# Antibody Fv variants against a DUF4274 domain-containing protein

Target, a DUF4274 domain-containing protein from Bacillales: MDDILYDESEQKRCKKIKRLDSSVLLHAVVNGYNWDDGPEAMIVAFENPACATITLFDLYERMDADYWLEMDEEEIAESEERKRWRMLAMQLKEKLADE

Starting Fv, numbered sequentially along each chain: VH: QVQLVQSGAEVKKPGSSVKVSCKASGGRSGSYSFGWVRQAPGQGLEWVGSVLATLRFPNYARKFQGRVTITADKSSNIAYMELTSLRFEDTAVYYCARREPYRISDTLIRSLRGLAVWGQGTTVTVSS VL: QSALTQPPSASGSPGQSVTISCTGTYNDGGYPDYVSWYQQHAGKVPKLMIFEDSERLSGVPDRFSGSKSGNTASLTVSGLQAEDEADYYCSSDLDFARSIVFGGGTKLTVL

Predicted complex (target, then binder):
């Protein structure tokens, strides 16, 4: 896949989210996220250490993490976007199960 | 389509406890928060709390903290709400309700913040 | 905790439009978020009509519409029909609490 088609606004959005040091702002980002924009911004939010645990519980529910976890491997393999959503769901479940 | 079926009506004495069950059946795989909403006779809707079933993470409205326990069993798809130290004003219909994701396509999911699916309600009467 | 204020009643004649307001009082810098609207006929369970401020649940007639401006959400019922006579509740999600607050409800009467 040619990454040149990558939207400059997505790259700027991810950079902005990565630099956030406010749990309140990260919460607003997660809860206002447009699902049409794919998983990358939410992966960056998950990886940001300022993101509150309560926000990650919201992300788990809002992205329907169980749907991605329970999807057949053949279906996940159909696209890179599905693989990235599954990966995020797995990381969320692993992190939140220890909480 | 998911259906929520609740346990039957209960008559309880003040100071006792009640445990209402809610079984989810049908619909697609995956599970979300089971919410509990009550409605006293002639009154409005009141949030009690929820549990995120897979992660067993409950949240309780401040009014009920300390008296309510909300649990779920993912394997059986049953959620429970237990309310202790019952008072006359706890007389109400107790509904379980659940969000459902709204899909735009096979690969796109819109998060659903509303309670799209409701159980039939369980009448709890607190009487001496 | 935030509160949502609805008028206790509203009315209209068949074919008219009625708007029900839902006004939030917030304590921590937010407006009512992710507003939903529920319809409840007498003796029945509540039914979700509108979610995410303005999104109509599948199967809900398009004469039901939701909007939000500032700290006030509105449900508009156009082309009022007799079966629209019911109680209507708004709700808002509370950030950081994973909790919901309901408005007090509005009894809609069709004249």
């Amino acid at each position: 896949m040619d990454d040149i088609l990558y939207d400059e606004s997505e790259q700027k959005r991810c950079k902005k989210i990565k630099r956030l040091d406010s749990s309140v702002l990260l919460h607003a980002v997660v809860n206002g996220y447009n699902w049409d924009d794919g998983p990358e911004a939410m992966i960056v939010a998950f990886e940001n250490p300022a993101c509150a645990t309560i926000t990650l519980f919201d992300l788990y529910e809002r992205m329907d993490a169980d749907y991605w976890l329970e999807m057949d491997e053949e279906e996940i393999a159909e696209s890179e976007e599905r693989k990235r959503w599954r990966m995020l769901a797995m990381q969320l479940k692993e992190k939140l199960a220890d909480e | 389509q998911v259906q929520l079926v609740q346990s039957g009506a209960e008559v309880k004495k003040p100071g006792s406890s009640v445990k209402v069950s809610c079984k989810a059946s049908g619909g697609r795989s995956g599970s979300y928060s089971f919410g509990w909403v009550r409605q006293a006779p002639g009154q409005g809707l009141e949030w009690v709390g929820s549990v995120l079933a897979t992660l067993r993470f409950p949240n309780y409205a401040r009014k009920f903290q300390g008296r309510v326990t909300i649990t779920a069993d993912k394997s059986s798809n049953i959620a429970y709400m237990e309310l202790t130290s019952l008072r006359f004003e706890d007389t109400a219909v107790y509904y379980c309700a659940r969000r459902e994701p709204y899909r735009i396509s096979d690969t796109l999911i819109r998060s659903l913040r509303g309670l799209a699916v409701w159980g039939q309600g369980t009448t709890v009467t607190v009487s001496s | 905790q935030s509160a949502l204020t609805q008028p206790p009643s509203a009315s209209g004649s068949p074919g008219q439009s009625v708007t029900i307001s839902c006004t939030g009082t917030y304590n921590d810098g937010g407006y009512p978020d992710y507003v939903s609207w529920y319809q409840q006929h007498a003796g029945k369970v509540p039914k979700l009509m509108i979610f995410e401020d303005s999104e109509r649940l599948s199967g809900v007639p398009d004469r039901f519409s939701g909007s939000k401006s500032g700290n006030t959400a509105s449900l508009t019922v156009s082309g009022l029909q007799a079966e629209d006579e019911a109680d209507y509740y708004c709700s808002s999600d509370l950030d950081f609490a994973r909790s919901i607050v309901f408005g007090g409800g509005t009894k809609l009467t069709v004249l």

All structures and changes in binding described here are computed predictions, not measurements.

## The VH loops and the target's aromatic residues

VH L55→K + F57→L is predicted to weaken binding greatly, and no reliable complex is modelled. In the template, here the starting design, these CDR-H2 residues cover target I54, F57, Y60 and L96. A charged lysine probably suits this hydrophobic patch poorly, though the smaller side chain at VH 57 may contribute.

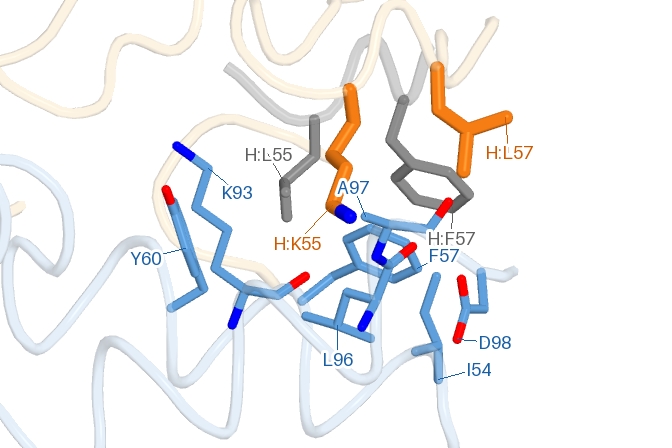
VH L55→K + F57→L overlaid on the template's pose near target I54, F57, Y60 and L96, with old side chains gray, new ones orange and target residues blue. Here and below, any dashes link polar atoms that lie close in one sampled model; only those that persist from model to model count as bonds in the text.

VH S29→G + R103→I improves predicted binding and becomes the template. In CDR-H3, the isoleucine keeps the arginine's packing on target Y67 but gives up its salt bridge to D64. The CDR-H1 glycine, like the serine before it, only grazes the target, while the VH Y32 backbone gains a hydrogen bond to target D66. Nonpolar contact with the Y67 ring may matter more here than the charge pair.

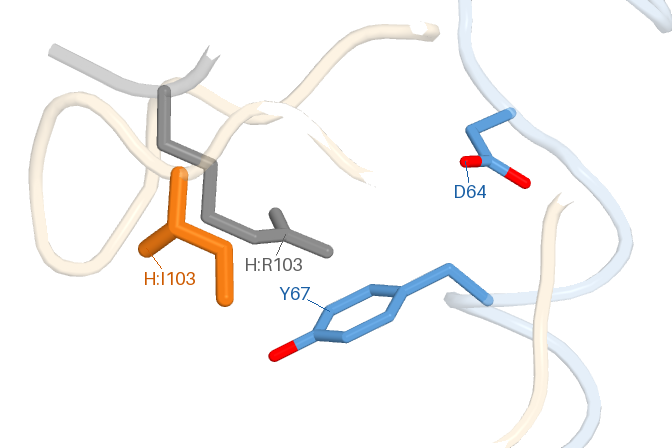
VH R103→I beside target D64 and Y67.

The calculation strongly disfavors VH S33→A + I109→Y, which yields no dependable pose. VH S33 only brushes target E61 in the template, whereas VH I109 rests on target Y67 and W68. A tyrosine may be too bulky for that spot, but losing the serine hydroxyl could also matter.

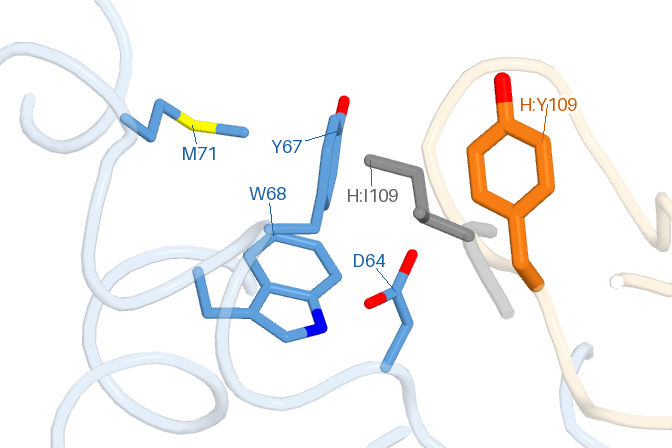
VH I109→Y among target D64, Y67, W68 and M71.

VH L55→A + R110→L is predicted to be very harmful, again without a credible complex. VH R110 makes only glancing contact around target W35 and R62, while VH L55 lies against target F57, Y60, K93 and L96. Alanine cannot fill that space, which makes it the likelier cause.

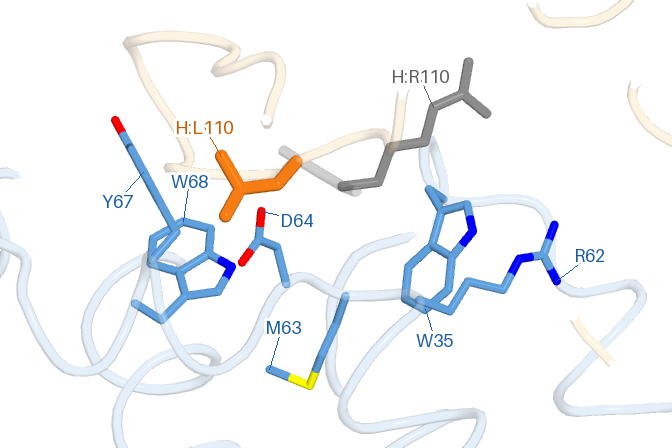
VH R110→L overlaid on the template's pose near target W35, R62, M63 and D64.

## CDR-L3 at target H27 and N31

VH L108→I + VL D95→T is predicted to strengthen binding, and both substitutions enter the template. VH 108 packs on target W35 and D36 either way. The VL aspartate was loosely near target D58, whereas threonine hydrogen-bonds to target H27 and packs on N31. VH S111 and R113 also gain hydrogen bonds, to target R62 and N31 respectively. A small, neutral polar residue plausibly fits better beside an acidic neighbor.

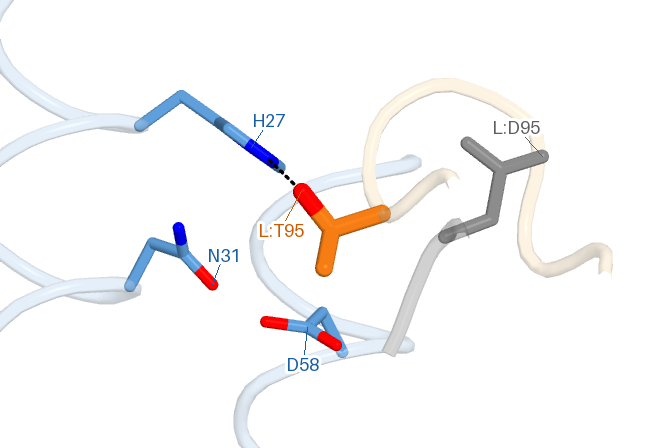
VL D95→T with target H27, N31 and D58.

Predicted binding falls sharply with VH T54→A + VL T95→I. The alanine touches target Y60 but loses the threonine's hydrogen bond to D66 and its packing on K93. The VL isoleucine still contacts target N31 but bonds to H27 only through its backbone. Both substitutions remove a bonded hydroxyl, so either could be responsible.

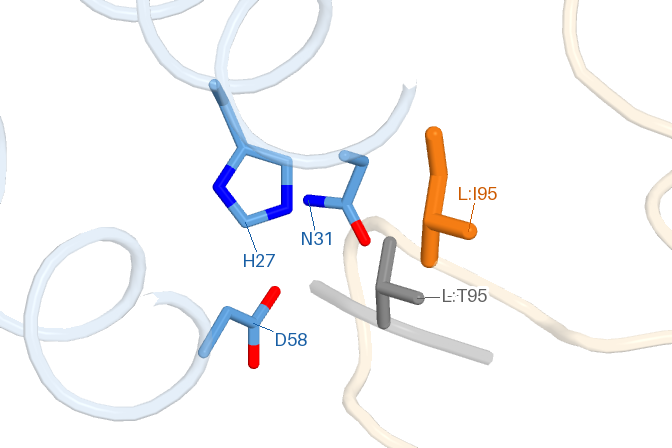
VL T95→I with target H27, N31 and D58.

VH I109→L + VL T95→L is also predicted to diminish binding greatly. The VH leucine keeps target Y67 and reaches D64 but leaves W68. The VL leucine rests on target H27 without the threonine's hydrogen bond or its contact with N31. Shape and polarity seem to matter at these sites, beyond simple hydrophobicity.

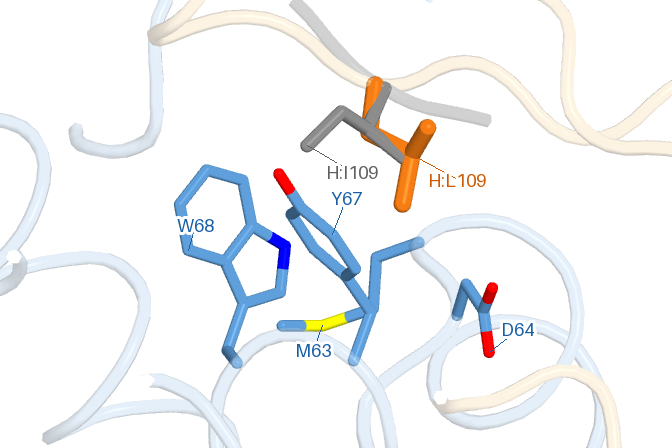
VH I109→L near target D64, Y67 and W68.

## CDR-H2 and the CDR-H3 arginines

VH G29→K + F57→K is favored by the calculation and becomes the new template. Where glycine hardly touched, VH K29 packs on target Y67 and E70 and hydrogen-bonds to the E70 backbone. VH K57 retains the phenylalanine's contact with target F57, adds A97, and bonds to the backbone of A97 and E99. Lysine likely suits these acidic margins because its carbon chain can pack while its amine reaches backbone oxygens.

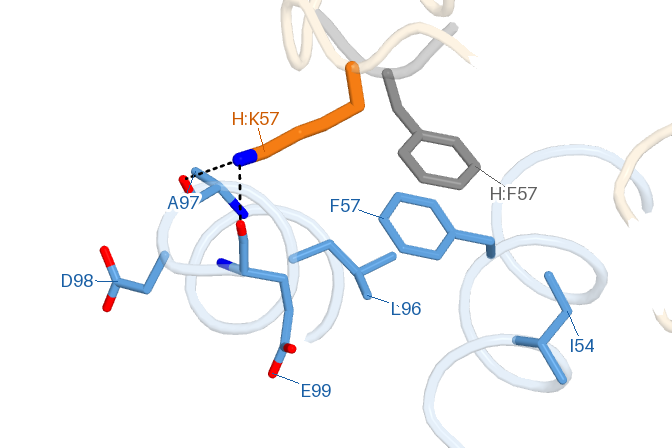
VH F57→K near target F57, A97 and E99.

VH T54→H + R113→Y greatly reduces predicted binding. The histidine spreads over target D66, L69, E70 and K93 and bonds to E70, but drops the threonine's bond to D66. The tyrosine keeps contact with target N31 and R62, yet replaces the salt bridge to D58 with a neutral hydrogen bond. VH S31 and Y32 also lose bonds to target D64 and E70. The added contacts apparently cannot replace these polar pairings.

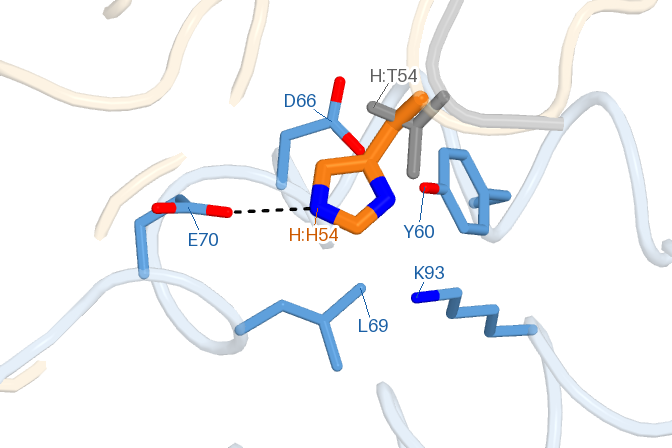
VH T54→H among target D66, L69, E70 and K93.

Though it conserves charge, VH R110→K + R113→K is predicted to be harmful. VH K110 loses the arginine's packing on target W35 and R62. VH K113 keeps the salt bridge to target D58 but not the hydrogen bond to N31. Both remain near the positive R62, so arginine's flat, multiply bonding tip may be what makes that proximity tolerable.

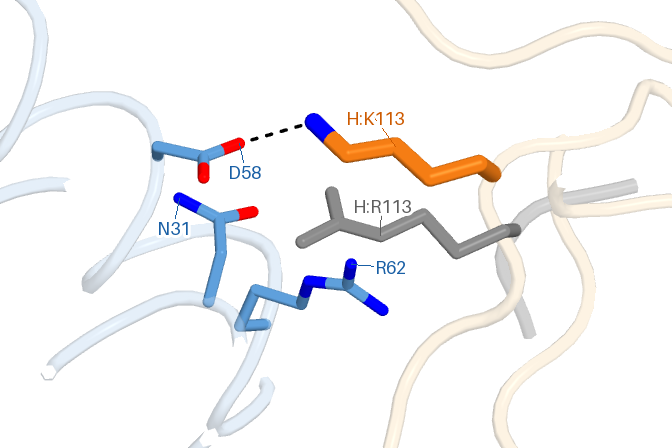
VH R113→K with target N31, D58 and R62.

With VH L55→G + R113→H, predicted binding is drastically reduced and no trustworthy pose emerges. Glycine removes the side chain covering target F57, Y60 and L96. Histidine, short and mostly neutral, is unlikely to reproduce the arginine's links to target N31 and D58.

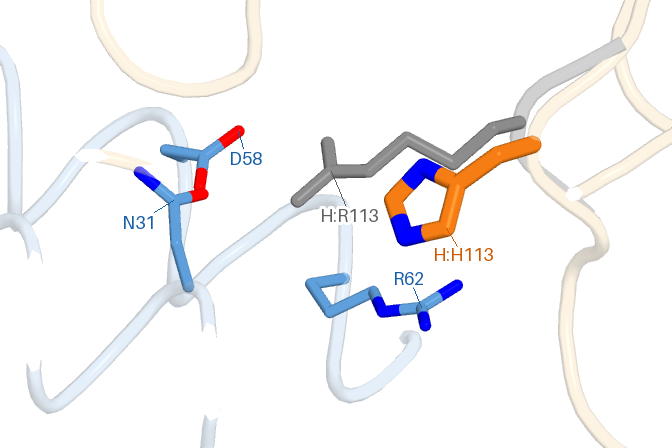
VH R113→H overlaid on the template's pose near target N31, D58 and R62.

VH K57→F + S111→V leaves predicted binding essentially unchanged, and the template stays. The phenylalanine trades the backbone bonds to target A97 and E99 for packing on I54, keeping F57. The valine preserves the main-chain bond to target R62 and adds packing on E61 and R62. Both may be harmless, or their effects may cancel.

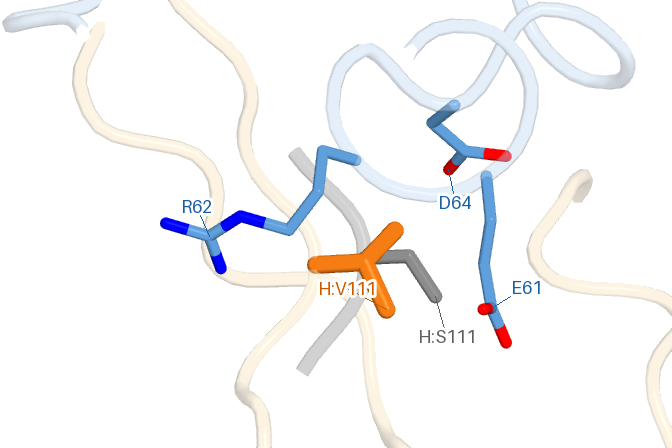
VH S111→V with target E61, R62 and D64.

## Around target D64 and D66

VH G30→S + P101→W is strongly disfavored by the calculation. Both original residues scarcely touch the target. The serine now bonds to target D64 and packs on D66 and Y67, while the tryptophan packs on E61 and D64 and bonds to the E61 and R62 backbone. VH K29 and Y32 lose interactions with target E70, but the contacts do not readily explain so large a drop. Glycine and proline may be shaping their loops.

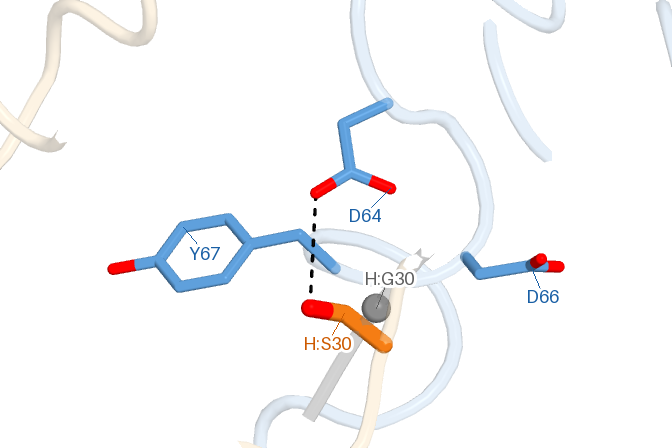
VH G30→S beside target D64, D66 and Y67.

A large loss of binding is predicted for VH T54→I + VL Y34→L. The isoleucine packs on target D66 and K93 but cannot form the threonine's hydrogen bond. In CDR-L1, leucine barely reaches target N31, where tyrosine both packed and bonded to the backbone. VL T95 also loses its bonds to target H27 and N31, suggesting that the two VL residues work together.

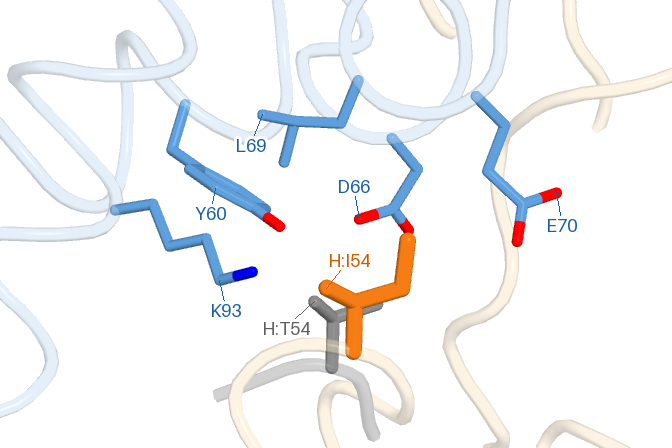
VH T54→I near target D66 and K93.

VH P101→G + I103→V is predicted to weaken binding severely. The pose shifts, and neither new residue holds a stable contact, so VH 103 no longer rests on target Y67. VH S31 and Y32 lose hydrogen bonds to target D64 and D66. Since the proline hardly touched the target, its value may lie in stiffening CDR-H3.

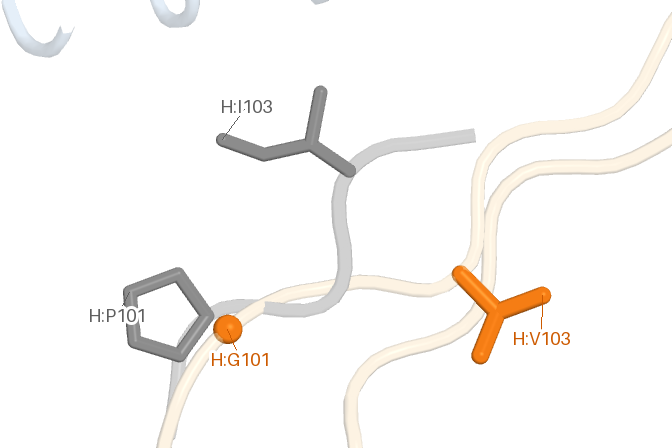
VH P101→G + I103→V with the old binder overlaid on the new pose, where no target residue is close enough to be drawn.

The calculation heavily disfavors VH S33→G + L55→Q and finds no convincing complex. VH S33 had little contact with target E61, while glutamine brings a polar amide to the leucine's site on target F57, Y60 and L96. Every replacement of VH L55 has lost the pose, although always alongside another substitution.

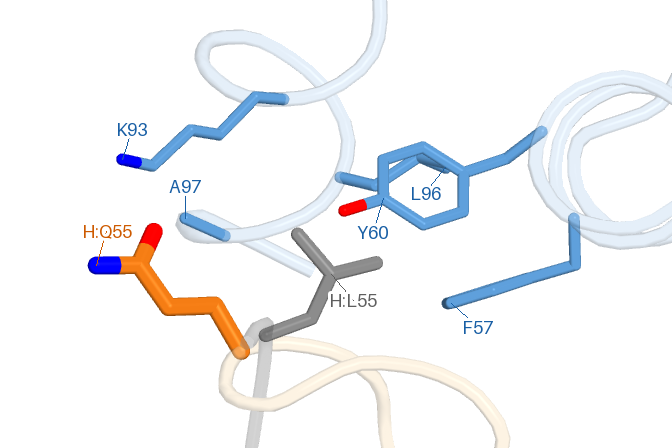
VH L55→Q overlaid on the template's pose near target F57, Y60, K93 and L96.

VH Y32→T + I109→A reduces predicted binding. The threonine packs on target Y60, E61 and D66 and bonds to D64, but lacks the tyrosine's bonds to D66 and E70. The alanine still touches target Y67 and W68 while losing D64. Shorter side chains seem to fill these sites less well.

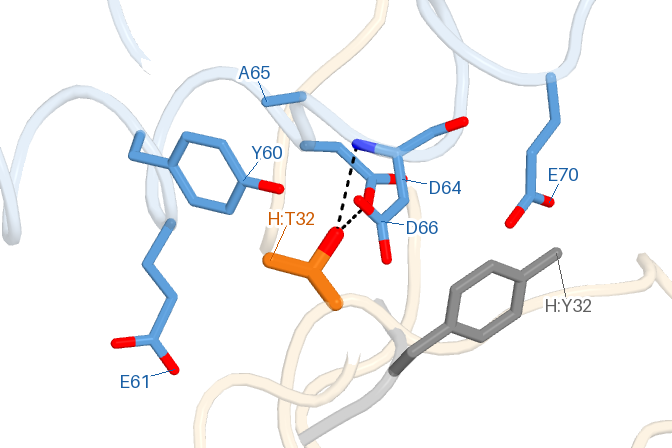
VH Y32→T among target Y60, E61, D64, D66 and E70.

VH K57→E + R110→G is predicted to diminish binding. The glutamate stays on target F57, but loses the lysine's backbone bonds and brings negative charge near E99. The glycine gives up packing on target W35 and R62, and nearby VH T107 loses contacts with target E81 and W85. Repulsion and a looser CDR-H3 may both contribute.

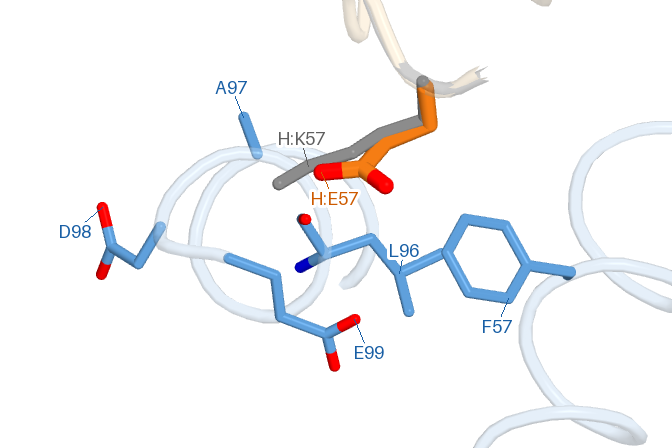
VH K57→E near target F57, A97 and E99.

## What the target wants from a binder

The best design carries VH S29→K + F57→K + R103→I + L108→I + VL D95→T. Its interface is modelled with confidence, and it is predicted to bind far better than the start.

Final sequence: VH: QVQLVQSGAEVKKPGSSVKVSCKASGGRKGSYSFGWVRQAPGQGLEWVGSVLATLRKPNYARKFQGRVTITADKSSNIAYMELTSLRFEDTAVYYCARREPYIISDTIIRSLRGLAVWGQGTTVTVSS VL: QSALTQPPSASGSPGQSVTISCTGTYNDGGYPDYVSWYQQHAGKVPKLMIFEDSERLSGVPDRFSGSKSGNTASLTVSGLQAEDEADYYCSSDLTFARSIVFGGGTKLTVL

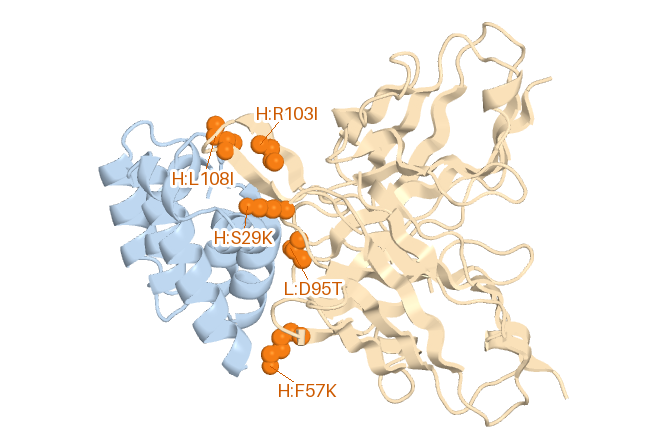
The whole final complex, with the target pale blue, the binder pale orange and side chains that differ from the start as orange spheres.

Because substitutions came in pairs, preferences at single positions are inferences. The predictions favor aliphatic side chains on the target's aromatic surfaces: VH L55 on F57 and Y60, VH I103 on Y67, VH I109 on Y67 and W68, and VH I108 on W35.

Around these, they favor hydroxyls that can make specific hydrogen bonds: VH T54 to target D66, VH Y32 to E70, and VL T95 and Y34 at the H27 and N31 patch. Arginine is preferred at VH 113, linking target N31 and D58, and at VH 110, against W35. Lysines suit the acidic margins at VH 29 and 57, though phenylalanine at 57 does about as well when paired with VH V111.

The predictions argue against shrinking VH L55 or making it polar, replacing either threonine with a nonpolar residue, placing acids near target D58 or E99, and disturbing VH G30 or P101. Extra contacts from a bulkier side chain are not favored when established hydrogen bonds are lost with them.